Mutating a nanobody against a Segatella ASCH domain protein

The target was an ASCH domain-containing protein from Segatella, possibly a single domain of a longer chain. The site was a surface formed by helix, strand and loop residues.

Target sequence: MITVEDIQIKVYQLLKEKLKAVKLTGSVGYTRHDFTKEDVIILSKGSEGSSDLCAGSIVVNIHVPDIKRKKKDGSILYDINFPRLMEIRTATIEALNSYYNAEEGYNWVISHLDPATKEQDKDEHFFPVYLEIYIRHNK

The binder was a 112-residue nanobody (VHH), with this starting sequence: EVQLVESGGGLVQAGGSLRLSCVASGIITDSNALAWYRQPPGNERDWVATIWLKESYYADSVKGRFTVSRDNAKNTLYLQMNSLEPEDTATYYCWDFLRKIWGQGTLVTVSS

Predicted structure:
């Protein structure tokens, strides 16, 4: 029986391959070690089904450091790097668009996209990309 | 082919206001990420603001002074610029992230 963790591995594999061309300064993975780098992080929210069709979700967070700018008065600005966020987002959506696996009995869709969010205690913004996971159990 | 055309630029005193428009020749929806960029004389083109879905994003240098908005029925993107400073002097461009097209630009000059 396929699990959300099995599906998460597939998401990782697709992103690792398809995001090579965008040349992240960090990595595709599950955890972050250097918050000054660009990372694409995969989080599983689990499955809570009680029927023949299970629903679960995976969130892919695209993290991009802010642009540091020094003003003439010596003060520092941290601007959202919106162009870079959108570049990585576009490649991520292309990599994950509407996947279906008939043999293993699962699919996912991108359920929604939220706006970029400032990380509270870091000089970065991130984009979340939400996947809704559907698993067919026995029938 | 979709084109973007900016207008509303001009000469304004420091502390003044201007409203820029960018009219698209094709349909825009909330799903189009539309942006304003600016290119100060002799410098690179810098991102200013983006409107996407129902959210607006701003470079810190313009936050609180500039407001991006759109009217999808008119296929138009706007930039309301208040409390203008001489460092806001630039050619302002609109950009469509989906179509990867630029407008021709409109010049804004802010005098002391």
């Amino acid at each position: 029986m396929i699990t959300v963790e099995d599906i998460q591995i597939k998401v990782y594999q697709l992103l690792k391959e398809k995001l090579k061309a965008v040349k992240l300064t960090g990595s595709v993975g599950y955890t972050r070690h250097d918050f000054t780098k660009e990372d694409v992080i995969i989080l599983s929210k689990g499955s809570e089904g009680s029927s023949d069709l299970c629903a679960g979700s995976i969130v892919v967070n695209i993290h991009v450091p802010d642009i540091k700018r020094k003003k003439k008065d010596g003060s520092i600005l941290y601007d959202i790097n919106f162009p870079r966020l959108m570049e990585i987002r576009t490649a991520t959506i292309e990599a994950l668009n509407s996947y279906y696996n008939a043999e293993e009995g699962y699919n996912w869709v991108i359920s929604h996209l939220d706006p970029a969010t400032k990380e509270q205690d870091k000089d970065e913004h991130f984009f979340p990309v939400y996947l809704e996971i559907y698993i067919r159990h026995n029938k | 082919e979709v084109q973007l055309v900016e207008s509303g630029g001009g000469l304004v005193q420091a502390g003044g206001s201007l409203r820029l428009s960018c009219v698209a020749s094709g349909i825009i929806t909330d799903s189009n990420a539309l942006a304003w960029y600016r290119q100060p004389p002799g410098n690179e083109r810098d991102w200013v603001a983006t409107i996407w879905l129902k959210e607006s994003y701003y470079a810190d240098s313009v936050k609180g002074r500039f407001t991006v908005s759109r009217d999808n029925a008119k296929n138009t993107l706007y930039l309301q610029m208040n409390s203008l400073e001489p460092e806001d002097t630039a050619t302002y461009y609109c950009w469509d992230f989906l179509r990867k097209i630029w407008g021709q630009g409109t010049l804004v000059t802010v005098s002391s």

Residues are numbered sequentially along each chain, not by an antibody scheme. The target's site included helical F82, P83, M86 and R89, strand residues R69, L77, D79 and F127, and loop residues I80, D114, P115 and A116.

Nothing was measured in a lab: every structure and every effect on binding was computed. Each design added mutations to the best binder so far, called the reference. The first reference was the starting nanobody, which could not be placed on the target with confidence.

Once T50->I and Y58->R were in the binder's CDR2, predicted affinity was lower. One mutation removed a hydroxyl, and the other exchanged an aromatic ring for a positive charge. Neither this design nor the reference had a reliable placement, so contacts could not explain the loss.

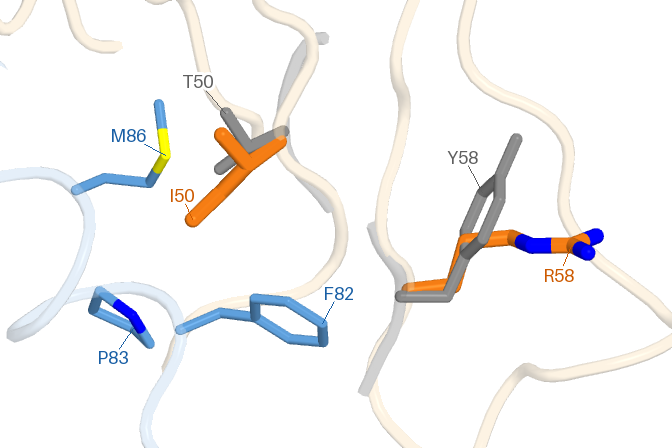
T50->I and Y58->R near target F82, P83 and M86, with the old binder laid onto the new pose, old side chains in gray, new ones in orange and target residues in blue. In every panel, a dashed line is a polar contact in that particular model; some don't hold up in repeat predictions, and the text doesn't count them.

In our computational screen, Y58->L with A59->N was predicted to weaken binding. These CDR2 mutations traded a ring for an aliphatic branch and a methyl group for a polar amide. The placement stayed uncertain, and neither could be blamed individually.

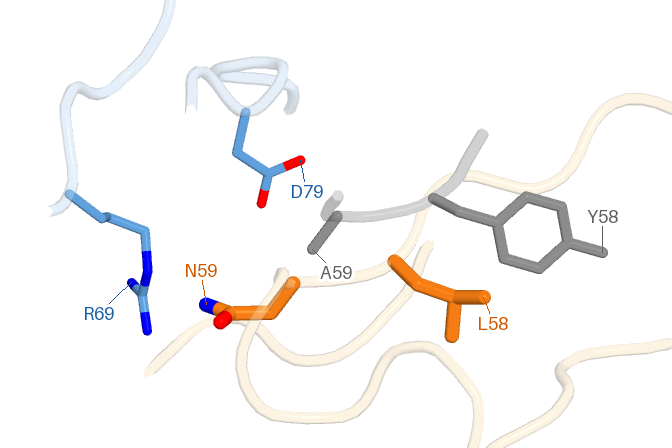
Y58->L and A59->N with target R69 and D79.

F97->V, in CDR3, was expected to weaken binding. Valine has much less reach and nonpolar surface than phenylalanine, but there were no trustworthy contacts to show whether that was the cause. The starting sequence remained the reference.

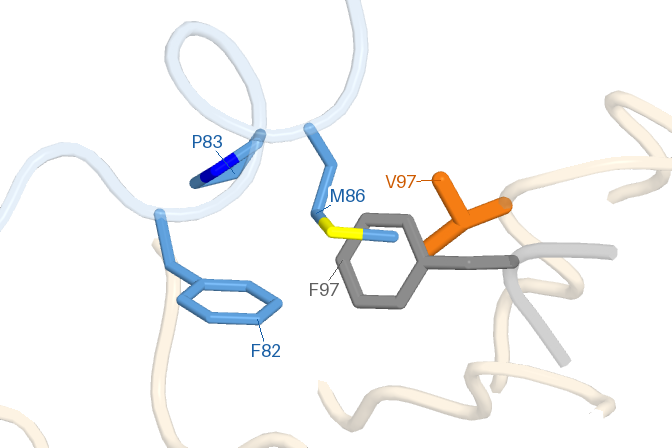
F97->V with target F82, P83 and M86.

The interface after A59->V, in CDR2, was predicted to be more stable. The nanobody now had a credible position on the target, with V59 resting against the target's D79. Valine's extra methyl groups may have supplied packing that alanine was too short to make. This design became the reference, and its contacts gave a basis for reading further mutations.

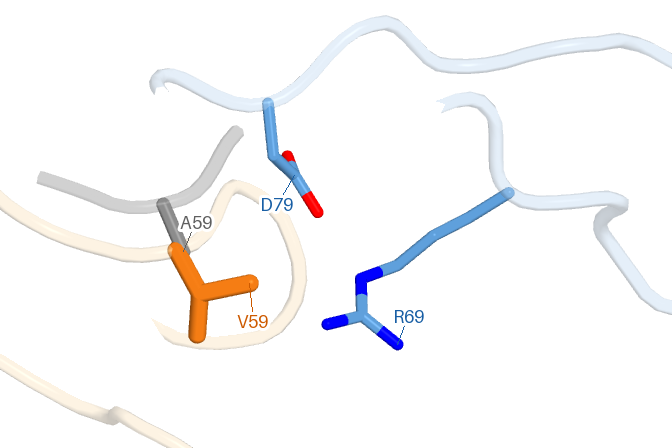
A59->V with target R69 and D79.

When E55->K was evaluated, the resulting binder was predicted to hold the target about as tightly as the reference. Both side chains at this CDR2 position lay against the target's P115. Reversing the charge made little difference, which suggested that the contact relied on the carbon portion they share. The reference kept E55.

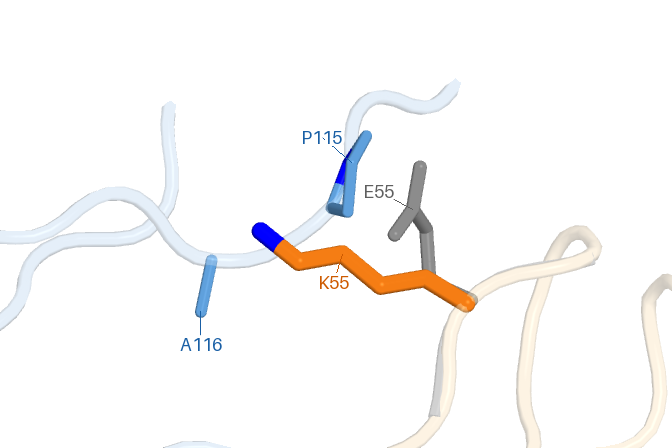
E55->K with target P115 and A116.

With K54->R and V59->A in CDR2, computed affinity fell. Neither lysine nor arginine at 54 had a lasting contact with the target, whereas going back to alanine at 59 left only a glancing touch on the target's D79. That lost packing was the likelier cause, given the earlier gain from A59->V alone. The pair was discarded.

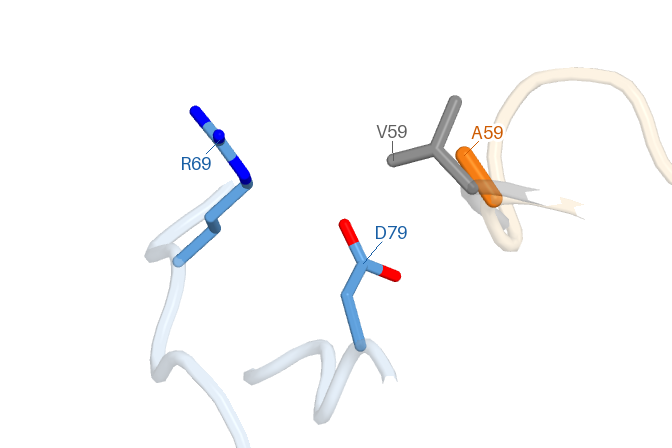
V59->A with target R69 and D79.

The screen predicted that W52->F with Y57->T would greatly weaken binding. In the reference, CDR2's W52 lay against the target's R89, D114, P115 and F127. Nearby, Y57 packed against the target's I80, F82 and A116 and hydrogen-bonded to the A116 backbone. Shrinking both side chains left the binder without a dependable position, and either mutation could have been responsible.

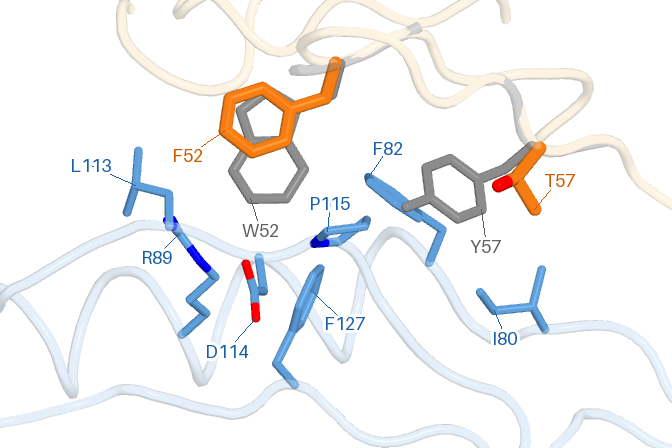
W52->F and Y57->T, laid onto the earlier design's pose, with target I80, F82, R89, D114, P115 and F127.

Y57->Q was expected to weaken binding sharply, and the complex could no longer be modelled with confidence. Glutamine can form hydrogen bonds, but it lacks the broad ring that tyrosine laid against the target's I80 and F82. A flexible polar group appeared to be a poor substitute on this nonpolar patch.

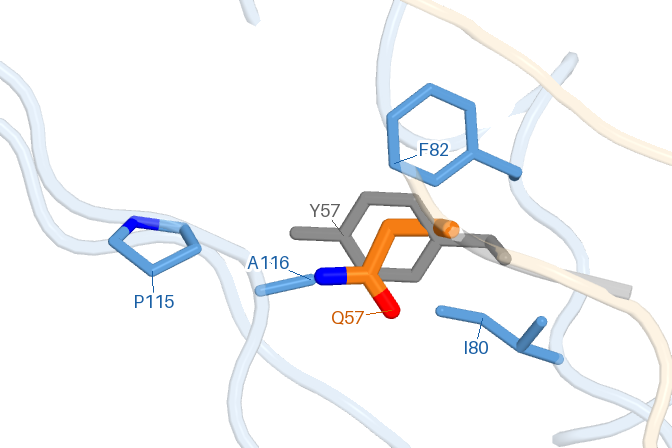
Y57->Q with target I80, F82, P115 and A116.

After Y57->S, the modelled interface was far less stable, and the binder's placement became uncertain. Serine retains a hydroxyl but holds it close to the backbone. It was probably too short either to cover the target's I80 and F82 or to reach the A116 backbone.

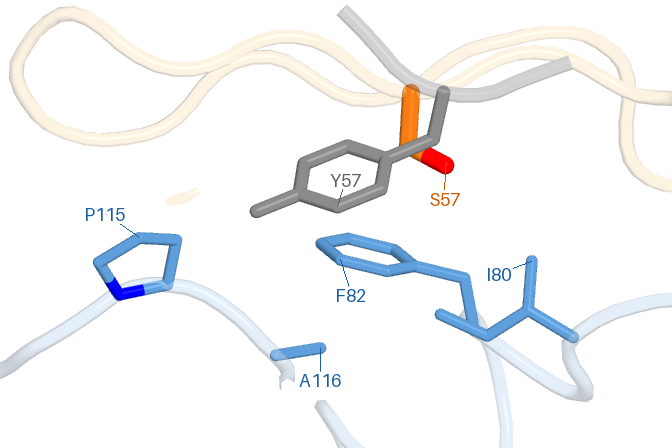
Y57->S with target I80, F82, P115 and A116.

Evaluating Y57->F with V59->M gave a binder predicted to be looser than the reference. Phenylalanine kept the ring at 57 without its hydroxyl, while methionine put a longer, more flexible chain where valine had met the target's D79. No reliable arrangement emerged, and this design alone could not separate the two effects.

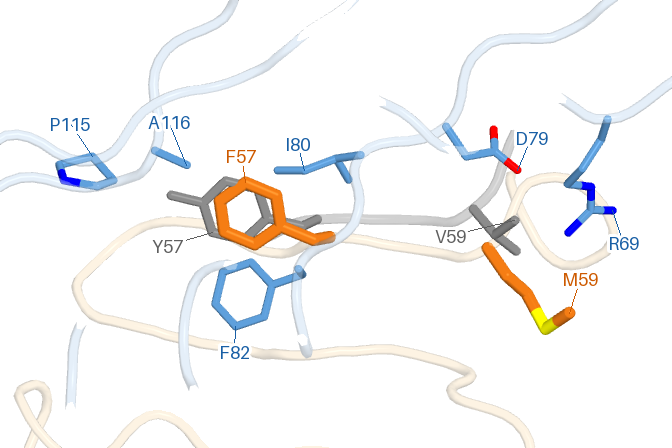
Y57->F and V59->M with target R69, D79, I80, F82, P115 and A116.

Once F97->L was in the sequence, predicted affinity was much lower. In the reference, this CDR3 ring sat against F82, P83 and M86 on the target's helix, and with leucine the binder lost its defined position. Leucine is also hydrophobic, so the patch seemed to need the size or flat shape of a ring. That would also fit the earlier result with valine.

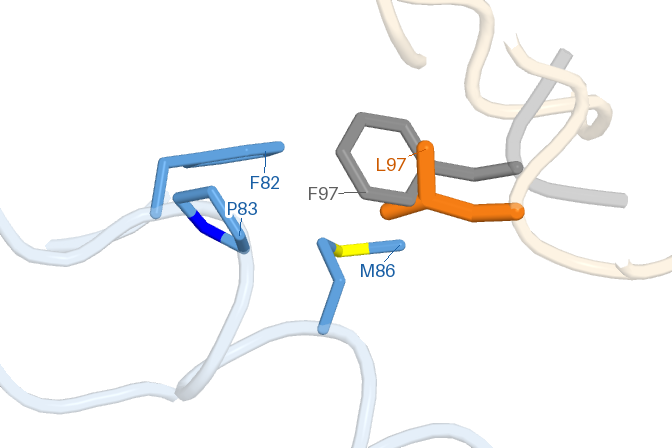
F97->L with target F82, P83 and M86.

In the screen, T50->F was predicted to weaken binding severely. The binder's small T50 had been tucked against the target's F82, and the mutant could not be positioned reliably. A phenyl ring may have been too bulky beside a target residue that binder Y57 and F97 already touched.

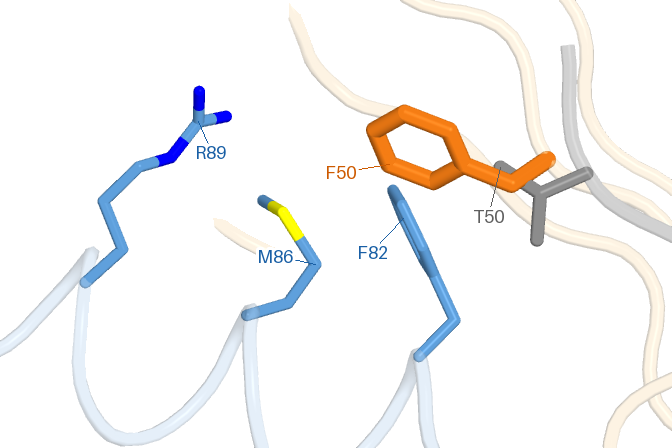
T50->F with target F82, M86 and R89.

T50->L was expected to weaken binding greatly, again leaving the placement in doubt. Leucine is smaller than phenylalanine, but it is still larger than threonine and has no hydroxyl. Either crowding at the target's F82 or the lost polar group could explain both results, as well as the earlier design containing isoleucine here.

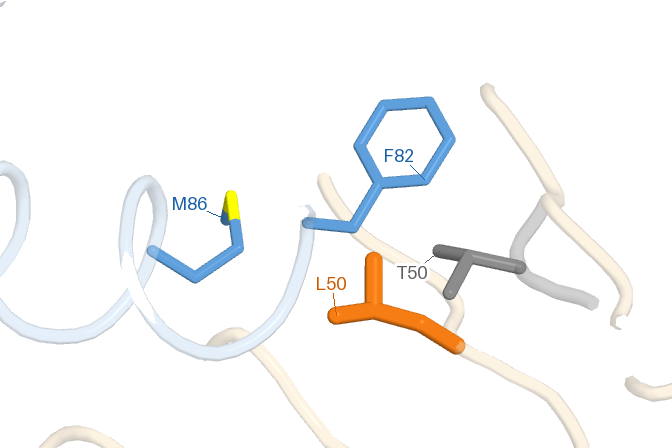
T50->L with target F82 and M86.

The interface after Y57->F alone was computed to be far less stable, with no convincing binding geometry. Only the hydroxyl had been removed, which pointed to the hydrogen bond with the target's A116 backbone as an important contribution. The drop had been smaller when V59->M was also present, a difference the contacts did not explain.

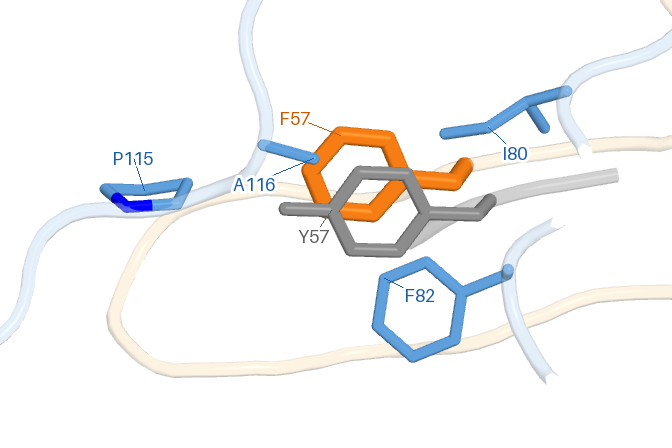
Y57->F with target I80, F82, P115 and A116.

When Y57->H was evaluated, the binder was predicted to be much looser than the reference and could not be placed reliably. Histidine offers both a ring and hydrogen-bonding atoms, but it is shorter and more polar than tyrosine. Taken together, the mutations at 57 suggested a need for both a broad ring against the target's I80 and F82 and a polar tip reaching A116. The reference still differed from the start only by A59->V.

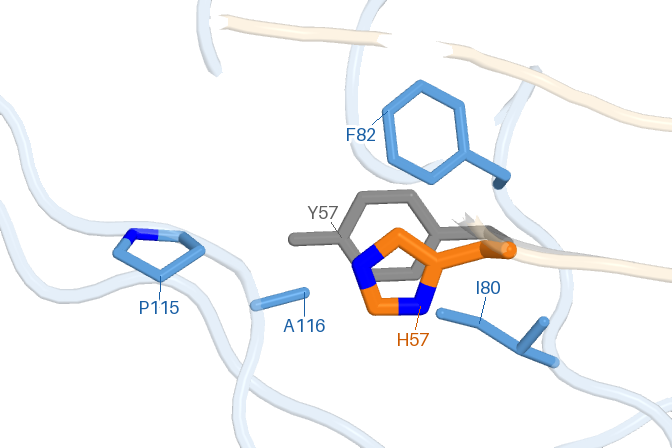
Y57->H, laid onto the earlier design's pose, with target I80, F82, P115 and A116.

With W52->Y and K54->R in the sequence, predicted affinity was much higher. Y52 kept tryptophan's packing against the target's R89, P115 and F127, gave up the contact with D114, and gained a hydrogen bond to R89. A tyrosine hydroxyl can accept such a bond from arginine, which tryptophan's ring nitrogen cannot. R54, like the lysine before it, made no persistent contact. The new bond was therefore a plausible reason for the gain, although W52->Y was never tested alone. Both mutations entered the reference.

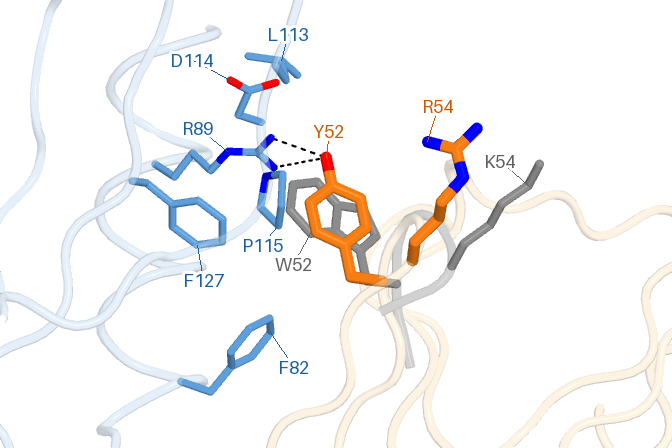
W52->Y and K54->R with target R89, D114, P115 and F127.

Our screen predicted that Y52->S would weaken binding drastically, and the binder's position was no longer well defined. Serine removed the ring that had lain against the target's R89, P115 and F127, and its hydroxyl probably fell short of R89. As at 57, a hydroxyl seemed to need the ring to carry it into place. Y52 was retained.

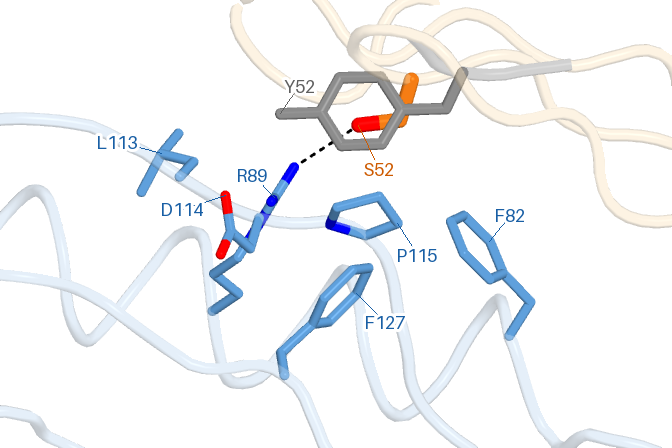
Y52->S with target R89, D114, P115 and F127.

E55->V with V59->L was expected to improve binding. V55 rested on the target's P115 as glutamate had, and a nonpolar side chain is a reasonable partner for a proline ring. L59 only grazed the target's R69 and D79, whereas valine had packed against D79. The contacts thus gave no clear explanation for the gain, and neither mutation could be credited alone. Both were carried into the reference.

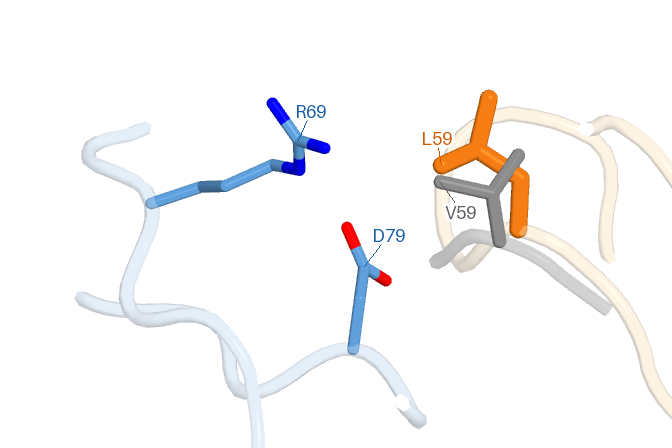
V59->L with target R69 and D79.

That design was the best overall, with a confidently modelled interface and far better predicted binding than the start. It differed from the starting nanobody by W52->Y, K54->R, E55->V and A59->L.

Final sequence: EVQLVESGGGLVQAGGSLRLSCVASGIITDSNALAWYRQPPGNERDWVATIYLRVSYYLDSVKGRFTVSRDNAKNTLYLQMNSLEPEDTATYYCWDFLRKIWGQGTLVTVSS

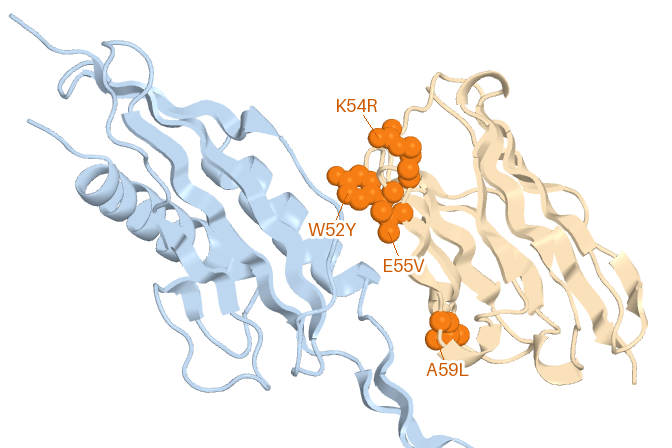
The whole final complex, with the target in pale blue, the binder in pale orange and the side chains that differ from the start as orange spheres.

For this target, the predictions favored aromatic side chains covering two neighboring patches. On the nonpolar patch around the target's F82, they favored tyrosine at binder position 57, lying against I80 and F82 and hydrogen-bonding to the A116 backbone. They also favored phenylalanine at 97, against F82, P83 and M86, and a small threonine at 50. On the patch formed by the target's R89, P115 and F127, the best designs had tyrosine at 52, combining ring packing with a hydrogen bond to R89.

Several binder residues supported these contacts but were never mutated, so their preferences remained unknown. Framework W47 lay against the target's I80, F82 and P83, CDR1's A33 against M86, and CDR2's L53 against D114 and P115. Framework D60 touched the target's L77 and made a backbone hydrogen bond with D79, although this brought like charges close together.

Other binder positions looked more forgiving. Position 55 tolerated either charge and ended as valine, 54 made no steady contact, and at 59 the better designs had valine or leucine in place of alanine. The predictions argued against any tested replacement of Y57, aliphatic residues at 97, larger hydrophobic residues at 50, and shrinking 52 to serine.